Substitutions in a nanobody against a Hyphomicrobiales phage protein

The nanobody covered a surface of helices and connecting loops on a phage protein from Hyphomicrobiales, where aromatic and aliphatic side chains lay among charged ones. All structures and outcomes here came from computational prediction, not measurement, and real binding may differ.

Target sequence: MIEVQRVGEGDPLDFEVVVREGESETRHRVTMSDVKSKQLTAGKHTPERCLEAAFRFLLDREPKESILARFDMSVISRYFPEFEQELPRYLSRL

Starting nanobody: QVQLVEYGGGSVQAGGYLRLSCVASGSTSSIYLTGWYRQAPGKERELVASIFSSGYIYYADSVKGRFTISRDNAKNTVYLQMNSLKPEDTAVYYCAAVTRSDYDTDYWGQGTQVTVSS

The predicted pose of the binder on its target:
Amino acid sequence: MIEVQRVGEGDPLDFEVVVREGESETRHRVTMSDVKSKQLTAGKHTPERCLEAAFRFLLDREPKESILARFDMSVISRYFPEFEQELPRYLSRL
Amino acid sequence: QVQLVEYGGGSVQAGGYLRLSCVASGSTSSIYLTGWYRQAPGKERELVASIFSSGYIYYADSVKGRFTISRDNAKNTVYLQMNSLKPEDTAVYYCAAVTRSDYDTDYWGQGTQVTVSS
């Protein structure tokens, strides 16, 4: 289960993401510019849906404990080159 | 605070194989991922393969099925086994690492030349 909560109002947008698996959970602080959110979703999804989809992408590749505790959204495409190509698949499953 | 040194470059005929090593020192327990990049003359540097601390592995399409990345944590070493080499694999190969504490900064080795002759 992935929960996304906006925790700030500026640019970049600021979120806390909680990932729960059974009795354990991890918390992540993620920033994302409004421009980057629109680029990633082609303007068709909220930043919150974008982050949920991004975390589903990450969880297919690494356990929640390995996901960085604090990062900017742009980091994902730098380290996972397939991210932007794959993200629409994850957005369609929300 | 991570230093990287590449080993294993050299010349080989097409169809041959080489194994590259990337030896890390310093704050190696903080490494989040290590990647192999290559740069041929007149081309931009490209990511070839990477291995994450979680064990997740990425390969570029141009090397899938021919190259294998692996890690030996006891030796702080990441390997790139390159099989079925082609002339287009000729490049300087670099390893790079990213740490969890400084995800915006890449640490780079000096590079090792790989030359594949037809």

Numbering is sequential along each chain, and residues are the nanobody's unless marked as the target's. Initially, Y32 and L33 in CDR1, F52 in CDR2, and V98 and Y103 in CDR3 gathered around target Y79. Y56 and Y58 in CDR2 lay against target F80 and P81, respectively. Each variant was compared with the reference, the best design up to that point.

F52Y+D104Y gave a predicted gain and became the reference. F52 had rested on target Y79 and F80, whereas Y52 lay against target R61, F80 and E82 and hydrogen-bonded to E82. Y104 gave up a salt bridge with target R78 and only grazed that area. The nanobody shifted, and S54 in CDR2 gained a hydrogen bond to the target's R61 backbone. The new hydroxyl at 52 plausibly suited this partly polar site, though neither substitution was tested alone.

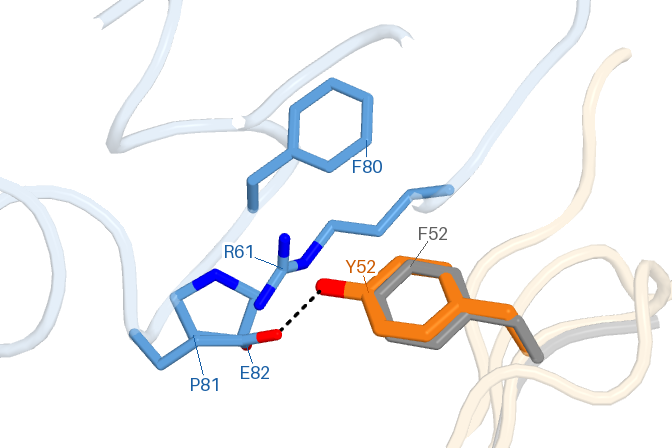
F52Y near target R61, F80, P81 and E82, with the old binder laid onto the new pose; old side chains are gray, new ones orange and target residues blue. These views use one predicted model apiece and draw its polar contacts as dashes; the text follows the consensus of the predictions, so the two can differ.

T99I+Y103R+T105E, all in CDR3, made predicted binding much weaker. R103 lost the tyrosine's contact with target Y79, while positions 99 and 105 had no lasting contact before or after. The nanobody moved, parting Y52 from target R61 and L33 from target P81. That rearrangement may have been costly, but no single substitution could be blamed.

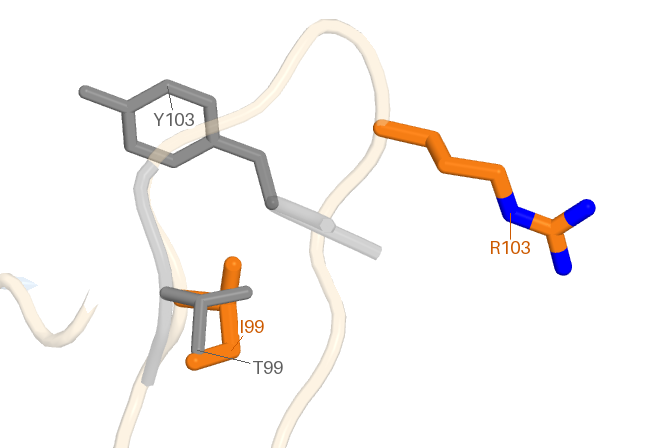
Y103R and T99I, with the old binder laid onto the new pose and no target residue near enough to draw.

Y32W+Y52L+Y104K brought a large predicted loss. Y32 had touched target F80, and W32 extended this to target L68 and Y79, with hydrogen bonds to target E62 and the S66 backbone. In the shifted complex, however, L52 retained only target F80, and K104 merely brushed target R78. The tryptophan's extra contacts apparently could not offset the other changes.

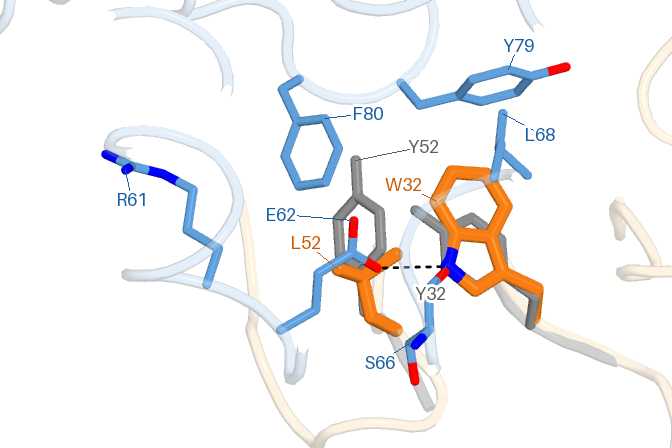
Y32W and Y52L near target R61, E62, Y79 and F80, with the old binder laid onto the new pose.

Y32G+S54I was expected to hurt badly. Glycine left no side chain to meet target F80. I54 lay against target R61 and E62 but lost the serine's hydrogen bond to the R61 backbone. Both the missing nonpolar contact and a greasy group beside charged residues could have contributed.

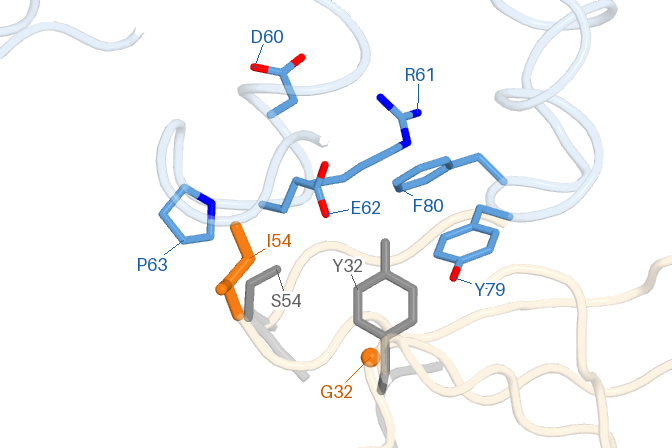
S54I and Y32G near target R61, E62, Y79 and F80.

With Y32N+Y52W+S54Y, predicted affinity fell sharply, and the nanobody could not be placed reliably. The original residues had contacted target F80, E82 and the R61 backbone. Enlarging two neighboring CDR2 side chains may have crowded that site.

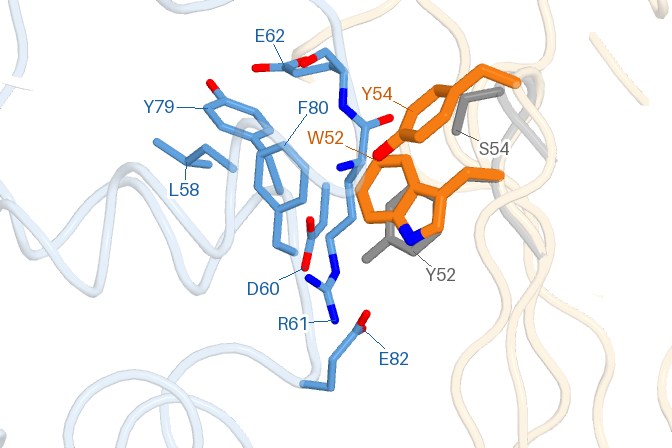
Y52W and S54Y laid onto the earlier pose, near target R61, E62, F80 and E82.

Y52F+Y56K+Y103M was expected to be a far weaker binder, and its position on the target was uncertain. It removed the Y52 hydroxyl, the Y103 ring that met target Y79, and Y56, which had lain against target D60 and R61 and hydrogen-bonded to R61. A lysine beside that arginine may also have been repelled.

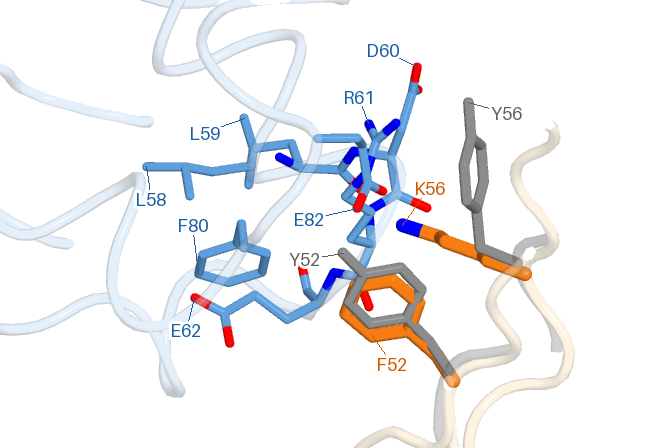
Y52F and Y56K laid onto the earlier pose, near target D60, R61 and E82.

Y52F+Y56K+Y103F likewise produced a large predicted loss, with no dependable binding arrangement. Keeping a ring at 103 did not rescue the design, which pointed toward the shared CDR2 substitutions.

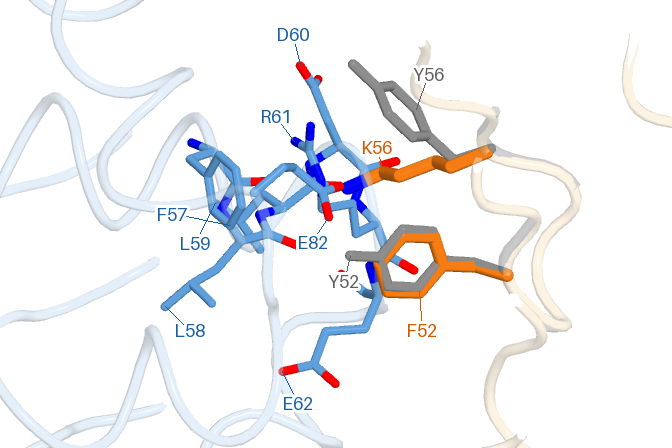
Y52F and Y56K laid onto the earlier pose, near target F57, D60, R61 and E82.

For L33S+Y52L+Y104D, predicted binding was much weaker and the placement unresolved. Serine offered little to replace the leucine against target P81, and L52 could not hydrogen-bond to target E82. Restoring the aspartate that once paired with target R78 did not compensate.

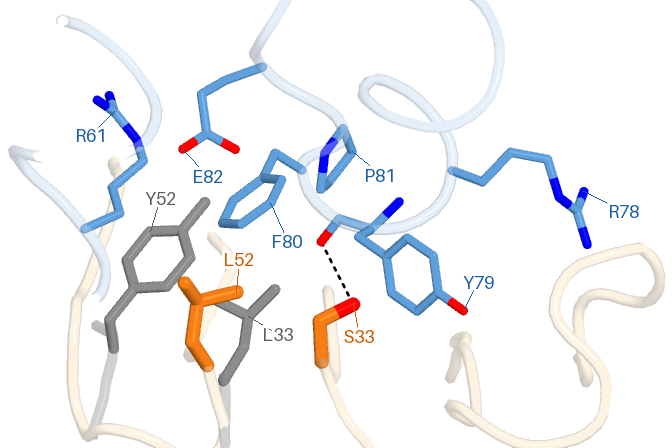
Y52L and L33S near target R61, F80, P81 and E82.

R100M+Y103T in CDR3 decreased predicted affinity. R100 had formed a salt bridge with target E62, whereas neutral M100 only skimmed target S66. The smaller T103 scarcely reached target Y79. Either diminished contact could have accounted for the loss.

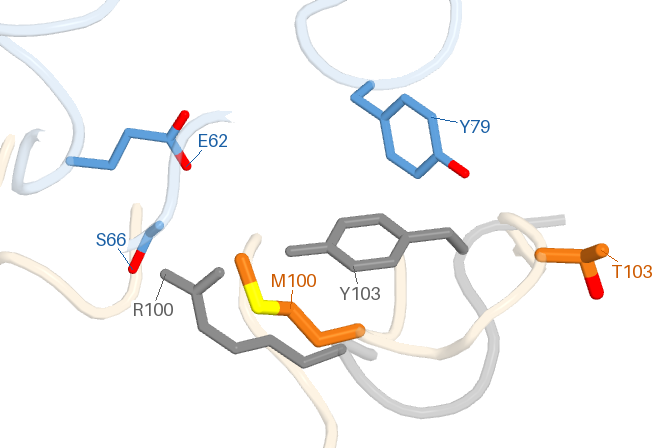
R100M and Y103T near target E62, S66 and Y79.

Y52M+Y56M was expected to weaken binding greatly and left no trustworthy model of the complex. Methionine kept nonpolar bulk but lacked the rings and hydroxyls that had engaged target R61 and E82, suggesting that bulk alone was insufficient.

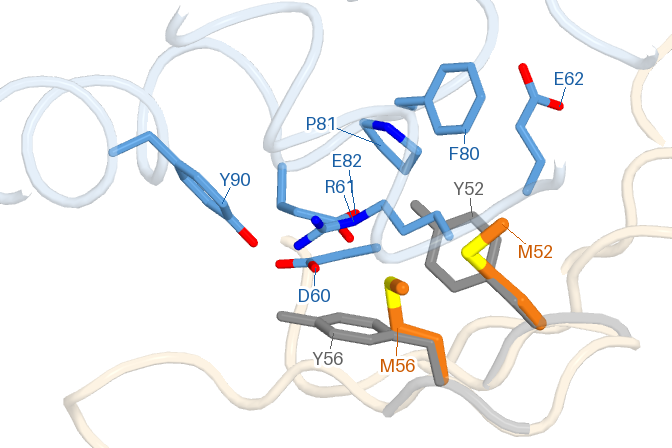
Y52M and Y56M laid onto the earlier pose, near target D60, R61, F80 and E82.

A large predicted loss followed T28V+L33T+Y52F. Position 28 in CDR1 stayed clear of the target, while T33 met target Y79 instead of P81. F52 returned to target Y79 and F80 without the E82 hydrogen bond, and S54 lost its bond to the target backbone. This slide toward the starting contacts suggested that the Y52 hydroxyl helped set the nanobody's position.

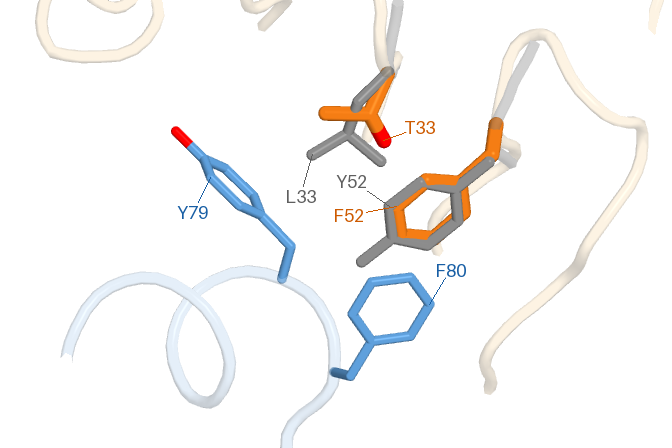
Y52F and L33T near target Y79 and F80, with the old binder laid onto the new pose.

Y32R+Y56Q lowered predicted affinity steeply, leaving the binding geometry in doubt. Flexible polar side chains replaced rings that had rested on target F80 and on target D60 and R61, and were probably poor substitutes for those flat surfaces.

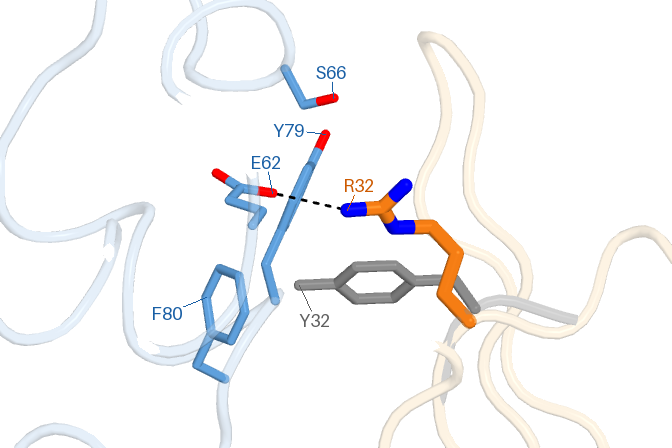
Y32R near target E62, S66, Y79 and F80.

L33I+Y56H was expected to be a much weaker binder. H56 kept the tyrosine's contacts with target D60 and R61 and added a hydrogen bond to the D60 backbone. I33 touched target P81 more lightly than leucine had, perhaps because it branches closer to the backbone. These modest differences did not explain the size of the loss.

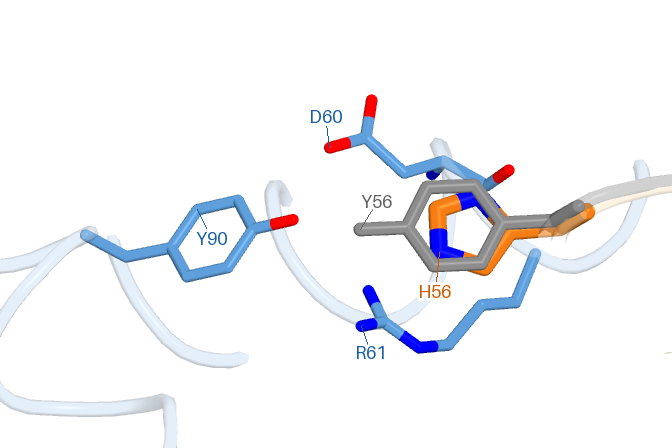
Y56H near target D60, R61 and Y90.

Y52L+S54Q made predicted binding far weaker, with no credible placement. It altered the residues that had hydrogen-bonded to target E82 and the R61 backbone, and the longer glutamine may not have fitted where serine did.

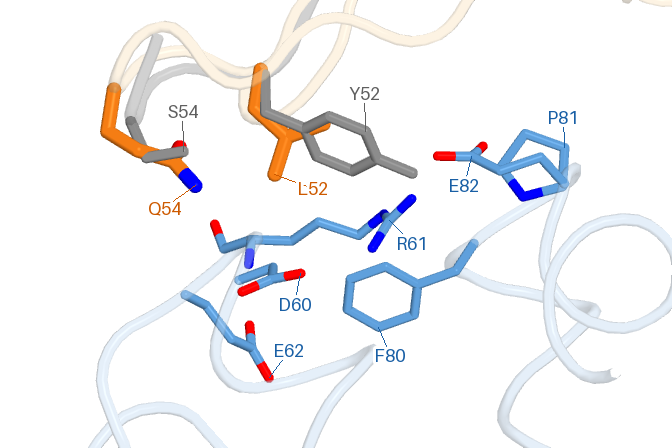
Y52L and S54Q laid onto the earlier pose, near target R61, F80 and E82.

R100K+S101E in CDR3 gave a predicted loss. Despite its positive charge, K100 did not keep the salt bridge with target E62, and position 101 made no persistent contact in either form. Arginine's longer reach and broader tip may have mattered, as may the added acid.

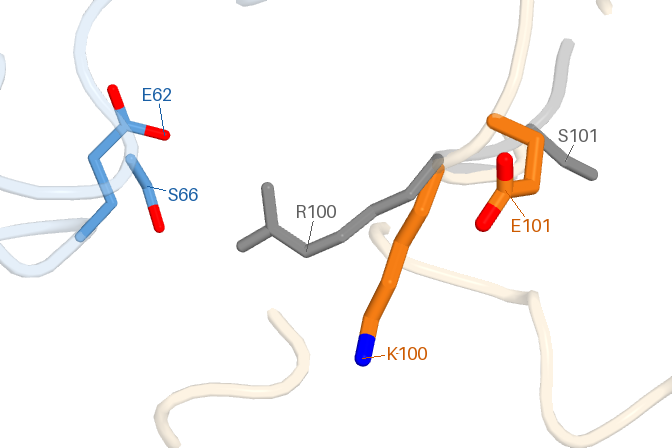
R100K and S101E near target E62 and S66.

Y32M+T99I+T105E increased predicted affinity and was carried forward as the reference. M32 touched target Y79 as well as F80, I99 newly grazed target Y79, and position 105 stayed off the surface. The Y104 backbone gained a hydrogen bond to target Y79. Flexible methionine may have fitted the aromatic pair better. T99I+T105E had earlier accompanied a large predicted loss, so the pair was not harmful in every setting.

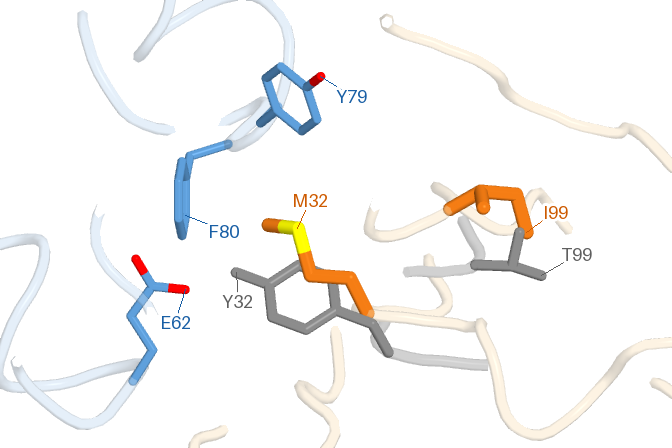
Y32M and T99I near target E62, Y79 and F80.

M32Y+V98I was expected to hurt. The restored Y32 touched target F80 but not Y79, while I98 met target Y79 just as valine had. This supported methionine at 32, although the larger isoleucine could have shared the cost.

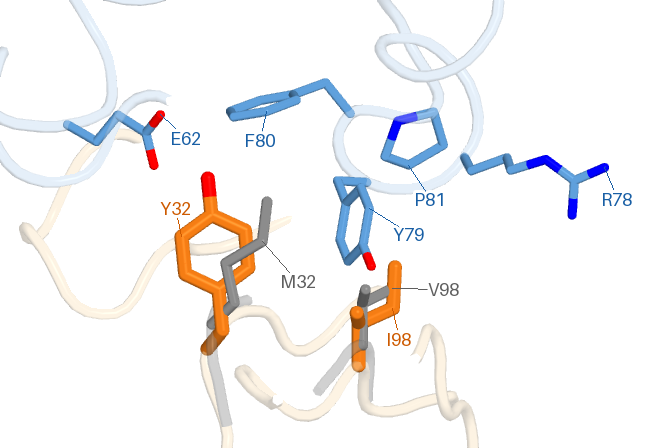
M32Y and V98I near target R78, Y79, F80 and P81.

With S101I+Y103R, predicted binding was stronger, and the variant became the reference. Both old residues had only brushed target Y79, and neither new one held a contact. Framework Y37 reached target P81, while R100 traded its salt bridge for contacts with target S66 and L68. The benefit was probably indirect, perhaps through the shape of CDR3. Y103R had been part of a large predicted loss when Y103 sat more firmly on the target, suggesting that its effect depended on context.

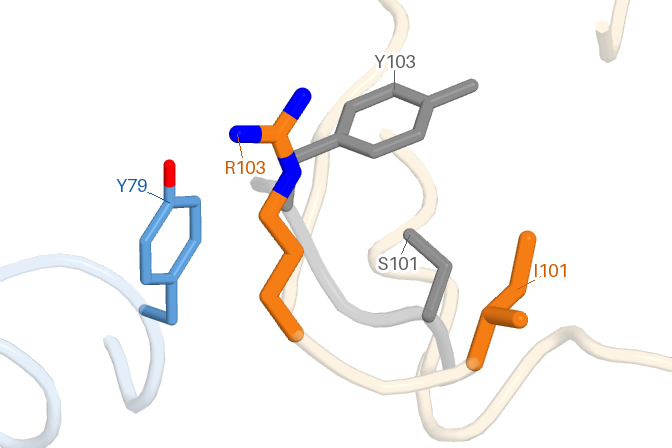
S101I and Y103R near target Y79.

The best design overall carried Y32M+F52Y+T99I+S101I+Y103R+D104Y+T105E. It was expected to bind far more strongly than the start, and its interface was modelled with confidence.

Final nanobody: QVQLVEYGGGSVQAGGYLRLSCVASGSTSSIMLTGWYRQAPGKERELVASIYSSGYIYYADSVKGRFTISRDNAKNTVYLQMNSLKPEDTAVYYCAAVIRIDRYEDYWGQGTQVTVSS

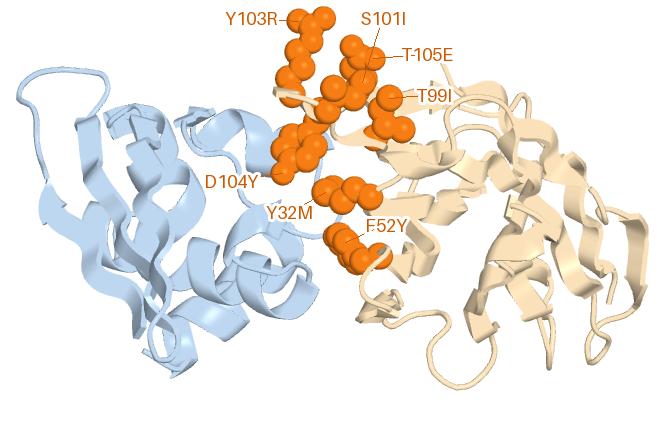
The final complex, with the target pale blue, the binder pale orange and side chains that differ from the start as orange spheres.

The predictions favored nonpolar cover over target Y79, F80 and P81. In the final design, M32 met target F80, V98 met target Y79, and L33 with framework Y37 and L47 surrounded target P81. Y104 had settled against target L68, V75, Y79 and F80, while D106 formed a salt bridge with target R78.

Around target D60, R61 and E82, the predictions favored rings and hydroxyls: tyrosine at 52 and 56, and a small serine at 54. S50 also hydrogen-bonded to target E82, and Y58 to target Q85. Arginine was preferred at 100, finally against target S66 and L68, so its salt bridge appeared dispensable. Framework K64 remained near target R89, an untested pairing of like charges.

The predictions argued against replacing L33, Y52, S54 or Y56, and against glycine, asparagine or arginine at 32. All came with large predicted losses, though always alongside other substitutions. Added contacts did not ensure a predicted gain, and every improved variant had tyrosine at both 52 and 56.